# Editing a nanobody against a YciI-related protein

The target is a YciI-related domain-containing protein from Pseudomonadota.

Target sequence: MADWNEYKAASKKRGSLAMEVFVIESTPAGDPELVKQTLADHLAYQAEQEQAGTLMFAGPLSDDSGENMNGSGMIIYKAANLEMAKNITEKDPMHSRGARVYKIRRWLINEGSLQVNIKLSAQSVSLSED

Starting nanobody, numbered sequentially along the chain: QVQLVESGGGLVQAGGSLRLSCAASGLTISDYNLGWFRQAPGKEREFVAAILISGYTYYADSVKGRFTISRDNSKNTQYLQMNSLKPEDTAVYYCAAYTTYVTSSNPYQKYWGQGTQVTVSS

Backbone model:
């Protein structure tokens, strides 16, 4: 088994991005009424994390078939380390009230692209879906 | 075996105070998030307050500023101080101990007390 920190260091030396983020898979804990009661506070928490630059991505996942919603969600946080990422995740009302449970892993982003459109006359920025 | 036992409920006039206790056995409360939930007749159970392993606290909007959750790890007991009680606070109050961070070696756990009645008369 390769050591995580050694692998990350090697990735940086090879010129990869080697940006570490934290991947949260969040699922219902079996209390749908508590999930419903918590939704507004959860969205407020997510907006706070997005404003702070801590929340990179969030959204629902399908089930394994790809055909159904089953309440699973994925959240990507930027944090200094795993313990801080757990703290940020636990402070989400969905987790702090026990409405959802989560698993968390480190993710080393080495490759990818983002397309950004800048429209000079509108003075606007947009992201391309394609 | 894990057991959570609430105490301190009862009848109180509006504007009064009560302190609920929840003594745990068979688990160490410092390893768990701790919470209080309540259920009024004919209503769904609702969240009241939580204190996380980290010490961070949360409250439902309906009780903010009036209720305070705390714990005493040396007595393996959590508490809910309820001040400025209103008739709308009338419910059975349940304490809970639970985890939300899961791994293959640390699965989801949630334990409930049996409940204690709080009745606030006008």
């Amino acid at each position: 088994m390769a050591d995580w920190n050694e692998y990350k260091a090697a990735s940086k030396k090879r010129g990869s991005l080697a940006m570490e983020v934290f991947v949260i898979e969040s699922t219902p804990a079996g209390d749908p009424e508590l999930v419903k009661q918590t939704l507004a506070d959860h969205l407020a928490y997510q907006a706070e994390q997005e404003q702070a630059g801590t929340l990179m991505f969030a959204g629902p996942l399908s089930d394994d078939s790809g055909e159904n919603m089953n309440g699973s969600g994925m959240i990507i946080y930027k944090a200094a380390n795993l313990e801080m990422a757990k703290n940020i995740t636990e402070k989400d009302p969905m987790h702090s009230r026990g409405a959802r449970v989560y698993k968390i892993r480190r993710w080393l982003i080495n490759e990818g692209s983002l397309q950004v459109n800048i429209k000079l006359s509108a003075q606007s920025v947009s992201l391309s879906e394609d | 075996q894990v057991q959570l036992v609430e105490s301190g409920g009862g009848l109180v006039q509006a504007g009064g105070s009560l302190r609920l206790s929840c003594a745990a056995s068979g688990l160490t409360i410092s390893d768990y998030n701790l919470g209080w939930f309540r259920q009024a007749p004919g209503k769904e159970r609702e969240f009241v307050a939580a204190i996380l392993i980290s010490g961070y606290t949360y409250y439902a909007d309906s009780v903010k500023g009036r209720f305070t959750i705390s714990r005493d790890n040396s007595k393996n007991t959590q508490y809910l101080q309820m001040n400025s009680l209103k008739p709308e606070d009338t419910a059975v109050y349940y304490c809970a101990a639970y985890t939300t961070y899961v791994t293959s070696s640390n699965p989801y756990q949630k334990y409930w007390g049996q409940g204690t009645q709080v009745t606030v008369s006008s």

All structures and binding effects here are computed predictions, with no experimental measurement behind them.

## Design 1: Y56R and Y58A

In the binder's CDR2, Y56 rests against target K91, and Y58 against target K91 and S96. With arginine and alanine in their places, predicted binding is improved, and this design becomes the baseline.

R56 still lies against K91, A58 only grazes S96, and binder N33 loses its hydrogen bond to target E90. The contacts do not explain the gain, though the ring at 58 appears dispensable.

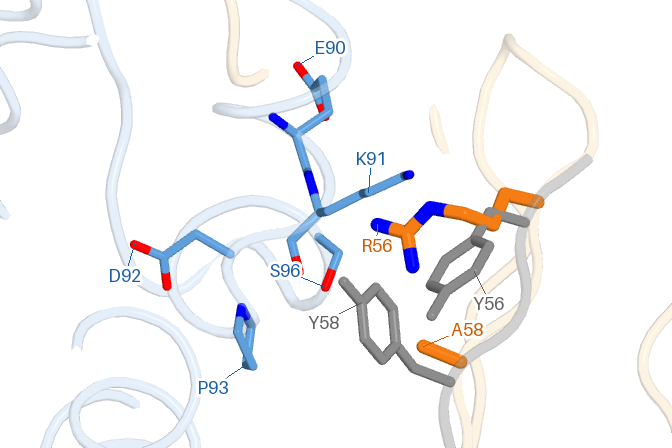
Y58A and Y56R near target K91 and S96, with old side chains in gray, new ones in orange and target residues in blue. Throughout, dashed lines are the polar contacts of just the one model drawn; the discussion ignores those that don't recur across predictions.

## Design 2: Y98P and Y101F

In CDR3, Y98 hydrogen-bonds to the backbone of target S96 and contacts R97 and G98, while Y101 lies against target K86, Y102 and I104. Predicted affinity decreases sharply.

No reliable binding pose emerges. Proline removes the ring and hydroxyl at 98 and constrains the backbone, probably a greater disturbance than losing the hydroxyl at 101.

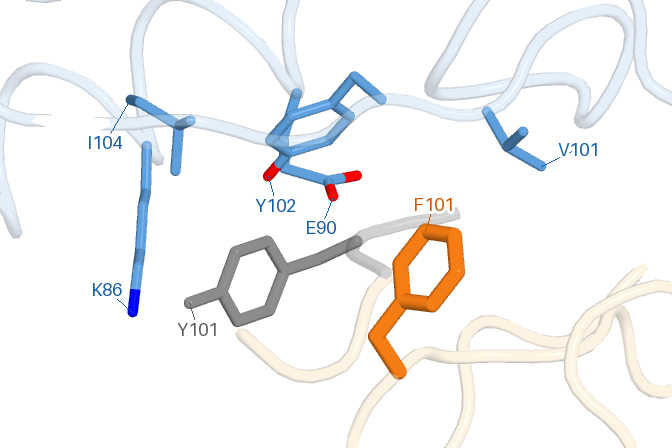
Y101F, overlaid on the earlier pose, near target K86, Y102 and I104.

## Design 3: Y59Q and T100F

Y59 in CDR2 just brushes target R97. T100 in CDR3 hydrogen-bonds to target E90, contacts H95 and pairs backbone to backbone with target Y102. The design is far inferior by the score.

Q59 has no stable contact. F100 keeps the backbone pairing and touches more residues, but cannot hydrogen-bond to E90. A large ring may suit this polar site poorly.

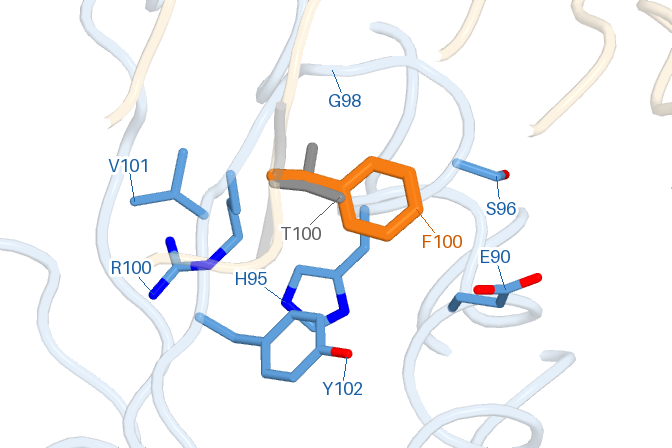
T100F among target E90, H95, S96 and Y102.

## Design 4: Y59F, T100L, Y101W and Y108L

Besides Y59, T100 and Y101, these edits reach Y108 in CDR3, which contacts target A29 and V101 and hydrogen-bonds to the A29 backbone. Predicted binding is greatly reduced.

The model cannot place the binder with confidence. Added bulk at 100 and 101 may crowd the target's strand, but the four effects cannot be separated.

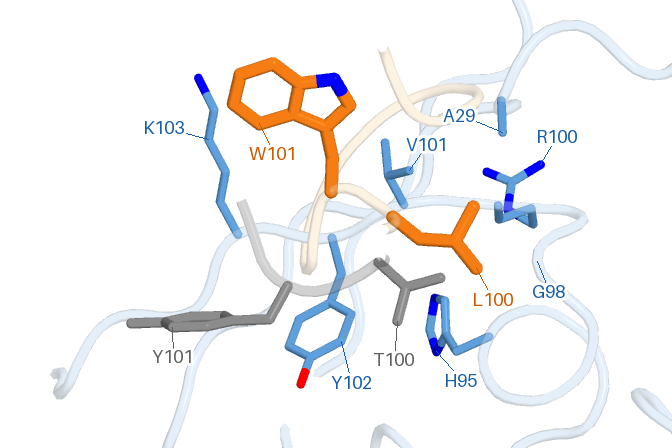
T100L and Y101W, overlaid on the earlier pose, near target H95, V101 and Y102.

## Design 5: L52I, R56K, Y101P and Y108E

L52 in CDR2 sits against target E90 and S96, and R56 against K91. Y101 and Y108 meet the target strand that spans residues 100 to 104. Predicted affinity decreases steeply.

Again the pose is uncertain. The CDR2 edits are chemically mild, so removing two CDR3 rings together is the likelier cause.

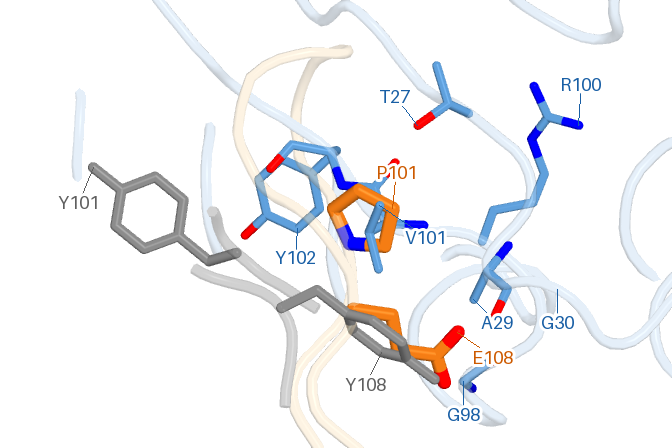
Y101P and Y108E, overlaid on the earlier pose, near target A29, V101 and Y102.

## Design 6: A58D and V102I

A58 hardly reaches target S96. V102 in CDR3 contacts target V101 and K103 and pairs with the backbone of target Y102. The design is superior by the score, and both edits enter the baseline.

D58 hydrogen-bonds to S96 and forms a salt bridge with target R97, while I102 repeats the valine's contacts. The new charge pair is the probable source of the gain.

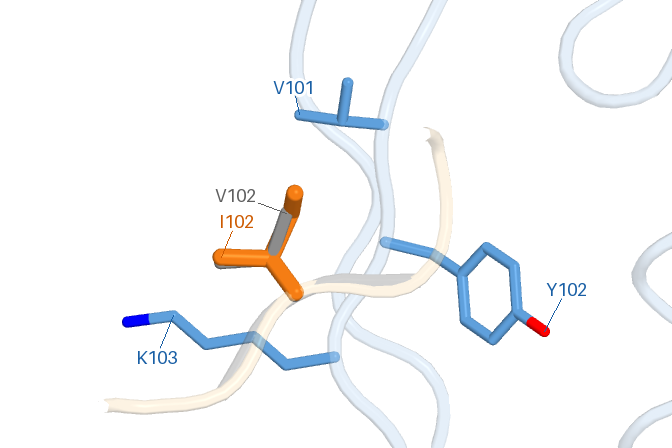
V102I beside target V101, Y102 and K103.

## Design 7: R56Y, T100S, S104D and Y108R

R56 sits near the like charge of target K91, T100 hydrogen-bonds to target E90, and Y108 contacts target A29 and V101. S104 in CDR3 has no lasting partner. Predicted affinity increases, and all four edits are carried forward.

Y56 keeps the K91 contact without the repulsion, and D104 forms a salt bridge with target K103. S100 now hydrogen-bonds to the backbone of target H95, and R108 preserves the tyrosine's contacts. Better charge matching plausibly helps, though no single edit can be credited.

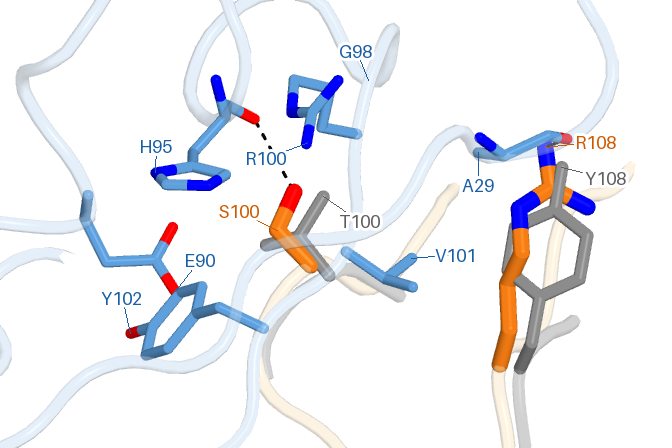
T100S and Y108R near target A29, E90, H95 and V101.

## Design 8: S100W and Y101M

S100 hydrogen-bonds to the target's H95 backbone, and Y101 covers target K86, Y102 and I104. Predicted binding is much reduced.

W100 loses H95, M101 loses I104, and the salt bridge from binder D104 disappears. Binder S54 gains a hydrogen bond to target E90, but the bulky tryptophan may be shifting CDR3.

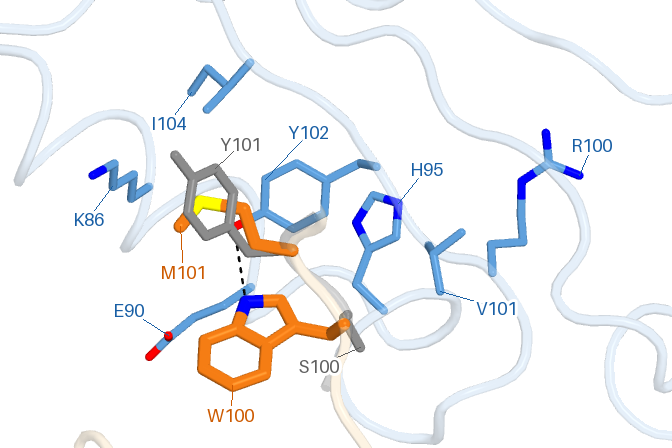
S100W and Y101M near target K86, E90, H95 and I104.

## Design 9: Y101K and I102Y

Binder Y101 and I102 lie along the target's strand, touching Y102 and I104, and V101 and K103, respectively. The design is inferior by the score.

K101 keeps the old contacts but brings a positive charge close to target K86, a likely penalty. The new tyrosine retains the backbone pairing, while binder S100 switches its hydrogen bond from target H95 to E90.

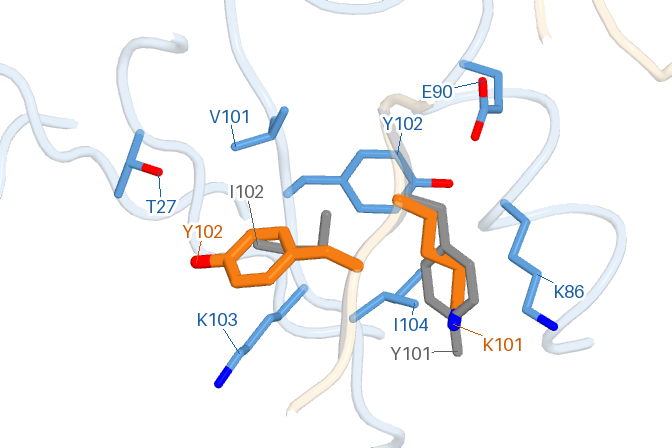
Y101K and I102Y near target K86, V101, Y102 and K103.

## Design 10: Y56S and I102V

Y56 leans on target K91, and I102 on target V101 and K103. Predicted binding is essentially unchanged, so the baseline stays.

S56 scarcely reaches K91, but binder L52 picks up that contact, and V102 does what isoleucine did. This supports the inference that D58 drove the gain in design 6.

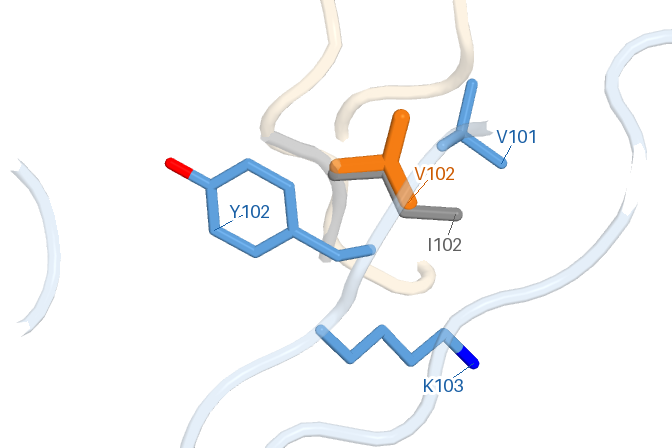
I102V beside target V101, Y102 and K103.

## Design 11: L52T and R108G

L52 touches target E90 and S96, and R108 touches target A29 and V101. Predicted affinity holds about level, and neither edit is kept.

T52 retains only S96, G108 has no stable contact, and binder I102 gains a contact with target Y102. Both original side chains appear to contribute little.

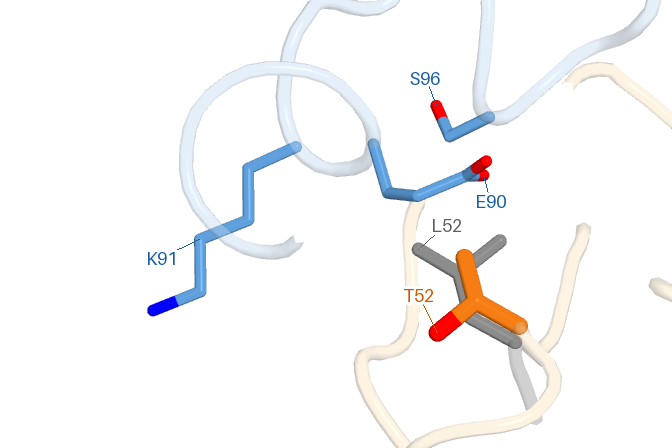
L52T near target E90, K91 and S96.

## Design 12: L52E, S100Y, Y101F and K110T

L52 adjoins target E90, S100 binds target H95, and Y101 rests on the target's strand. K110 in CDR3 only skims target D31, L34 and G98. Predicted affinity decreases greatly.

No dependable pose is found. Repulsion between E52 and target E90 is one possible cause, and another large ring at 100 is a second.

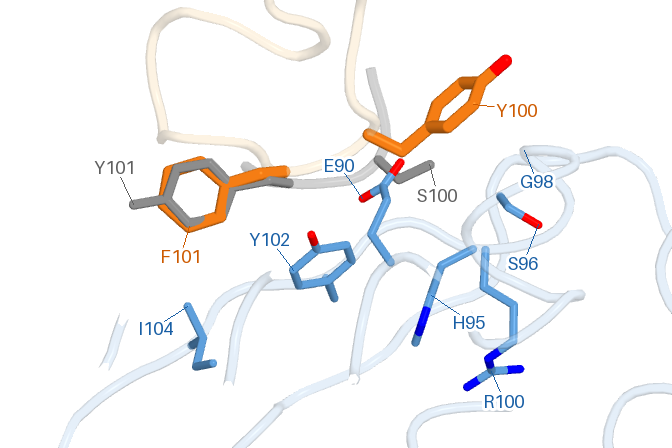
S100Y and Y101F, overlaid on the earlier pose, near target E90, H95 and Y102.

## Design 13: A50L, L52P, D58E and Y98M

All four binder residues meet target S96: A50 in CDR2 faintly, L52 by packing, and D58 and Y98 through hydrogen bonds. The design is far inferior by the score.

L50 gains contact with S96, but P52 nearly loses it and both hydrogen bonds vanish. E58 keeps the salt bridge to target R97, the only residue M98 touches, and binder D104 loses its own bridge. A weaker hold on this helical patch probably explains much of the drop.

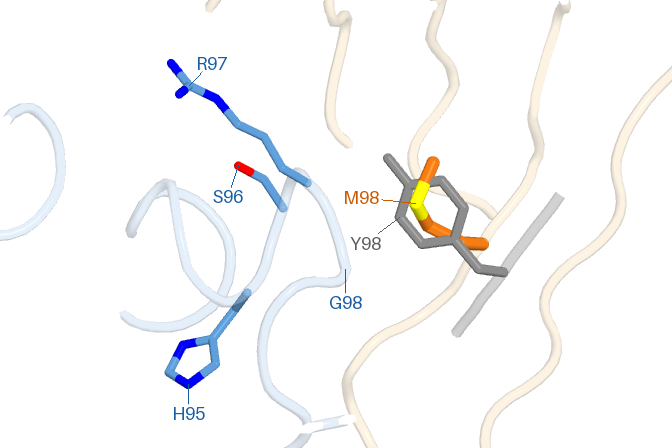
Y98M near target S96, R97 and G98.

## Design 14: S100D and R108S

S100 and R108 hydrogen-bond to the backbones of target H95 and A29, respectively. Predicted binding is about the same, and the baseline stands.

D100 sits near the like charge of target E90 but adds a hydrogen bond to target Y102, while S108 touches only target V101. Binder S54 and K110 gain hydrogen bonds to target E90 and G98, perhaps offsetting the losses. Position 100 seems to tolerate a small polar residue even when charged.

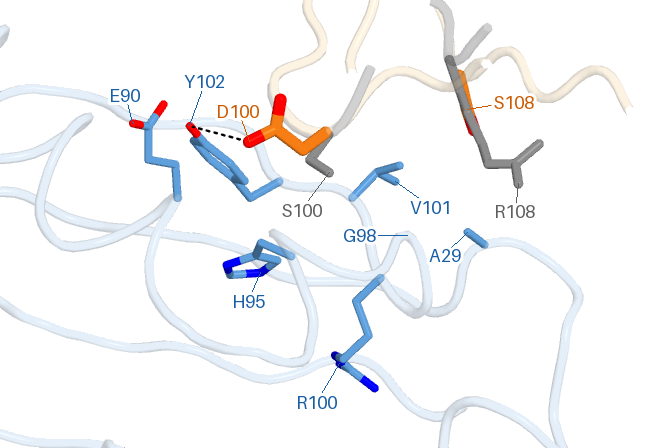
S100D and R108S near target A29, E90, H95 and Y102.

## Design 15: N33R and D58E

N33 in CDR1 hydrogen-bonds to target E90, and D58 engages target S96 and R97. Predicted affinity decreases.

R33 forms a salt bridge with E90, and E58 keeps the aspartate's bonds while also reaching target P93. Binder S100 trades target H95 for E90. These contacts offer no clear explanation, although longer, more flexible side chains can cost more to hold in place.

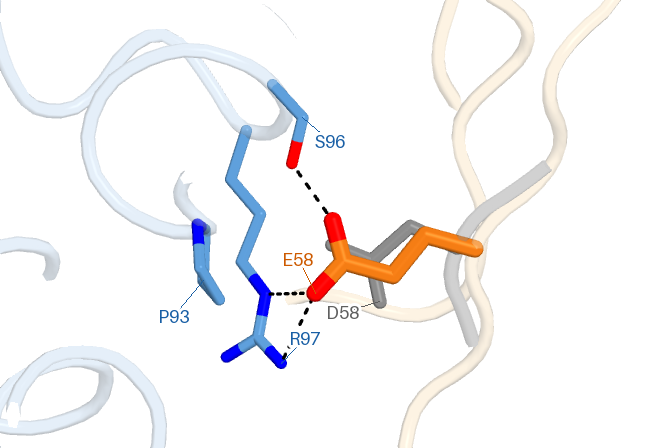
D58E near target P93, S96 and R97.

## Design 16: Y98F and Y101P

The hydroxyl of Y98 binds the backbone of target S96, and Y101 spans target K86, Y102 and I104. Predicted binding is reduced.

F98 keeps the packing without the hydrogen bond, and P101 touches only target Y102. Either loss could matter. Since a pose survives here, P101 alone probably does not account for design 5.

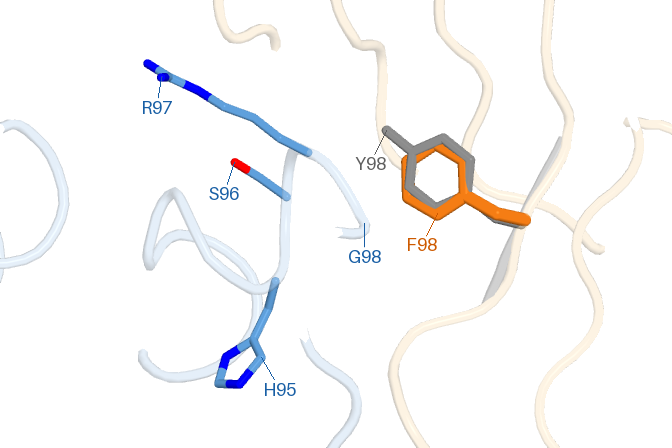
Y98F near target S96, R97 and G98.

## Design 17: T99L and S100R

T99 in CDR3 just grazes target V101, and S100 nestles against target H95 and Y102. The design is markedly inferior by the score.

L99 stays on the fringe. R100 gains a salt bridge with target E90 but loses the H95 hydrogen bond, and binder R108 loses its packing against target A29. Excess size at 100 seems to outweigh a favorable charge.

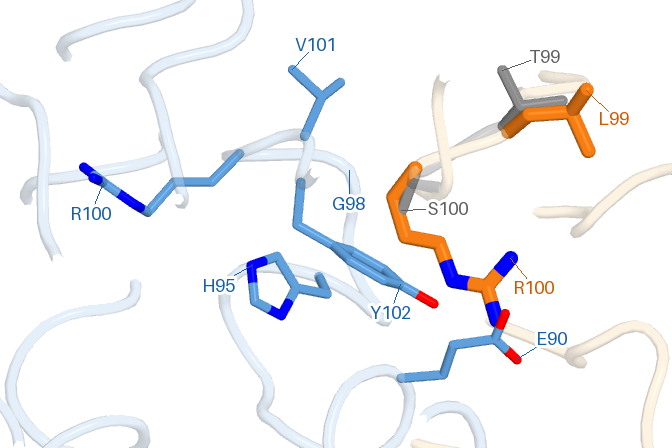
S100R and T99L near target E90, H95, V101 and Y102.

## The final design

Design 7 is the best overall, with a confidently modelled interface and predicted binding far better than at the start. Its net edits are Y58D, T100S, V102I, S104D and Y108R.

Final sequence: QVQLVESGGGLVQAGGSLRLSCAASGLTISDYNLGWFRQAPGKEREFVAAILISGYTDYADSVKGRFTISRDNSKNTQYLQMNSLKPEDTAVYYCAAYTSYITDSNPRQKYWGQGTQVTVSS

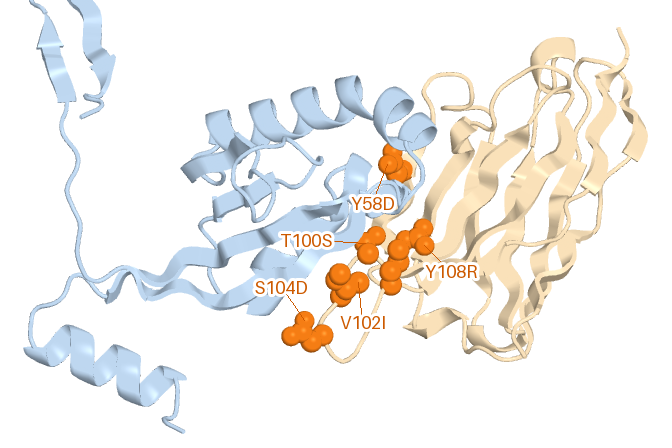
The final complex, with the target in pale blue, the binder in pale orange and side chains that differ from the start as orange spheres.

## What this target wants from a binder

The predictions favor a CDR3 that pairs with the backbone of target Y102 through binder positions 100 and 102. Position 100 suits a small polar side chain, and 102 accepts valine or isoleucine. Tyrosine is favored at 98, for the target's S96 to G98 patch, and at 101, for target K86, Y102 and I104. Aspartates at 58 and 104 complement target R97 and K103, while binder positions 52, 56 and 108 tolerate smaller residues.

The predictions argue against bulk at 100, replacing either central tyrosine, lengthening D58 and placing positive charge beside target K86. Because every design combines edits, these preferences remain inferences, and extra contacts alone do not ensure better predicted binding.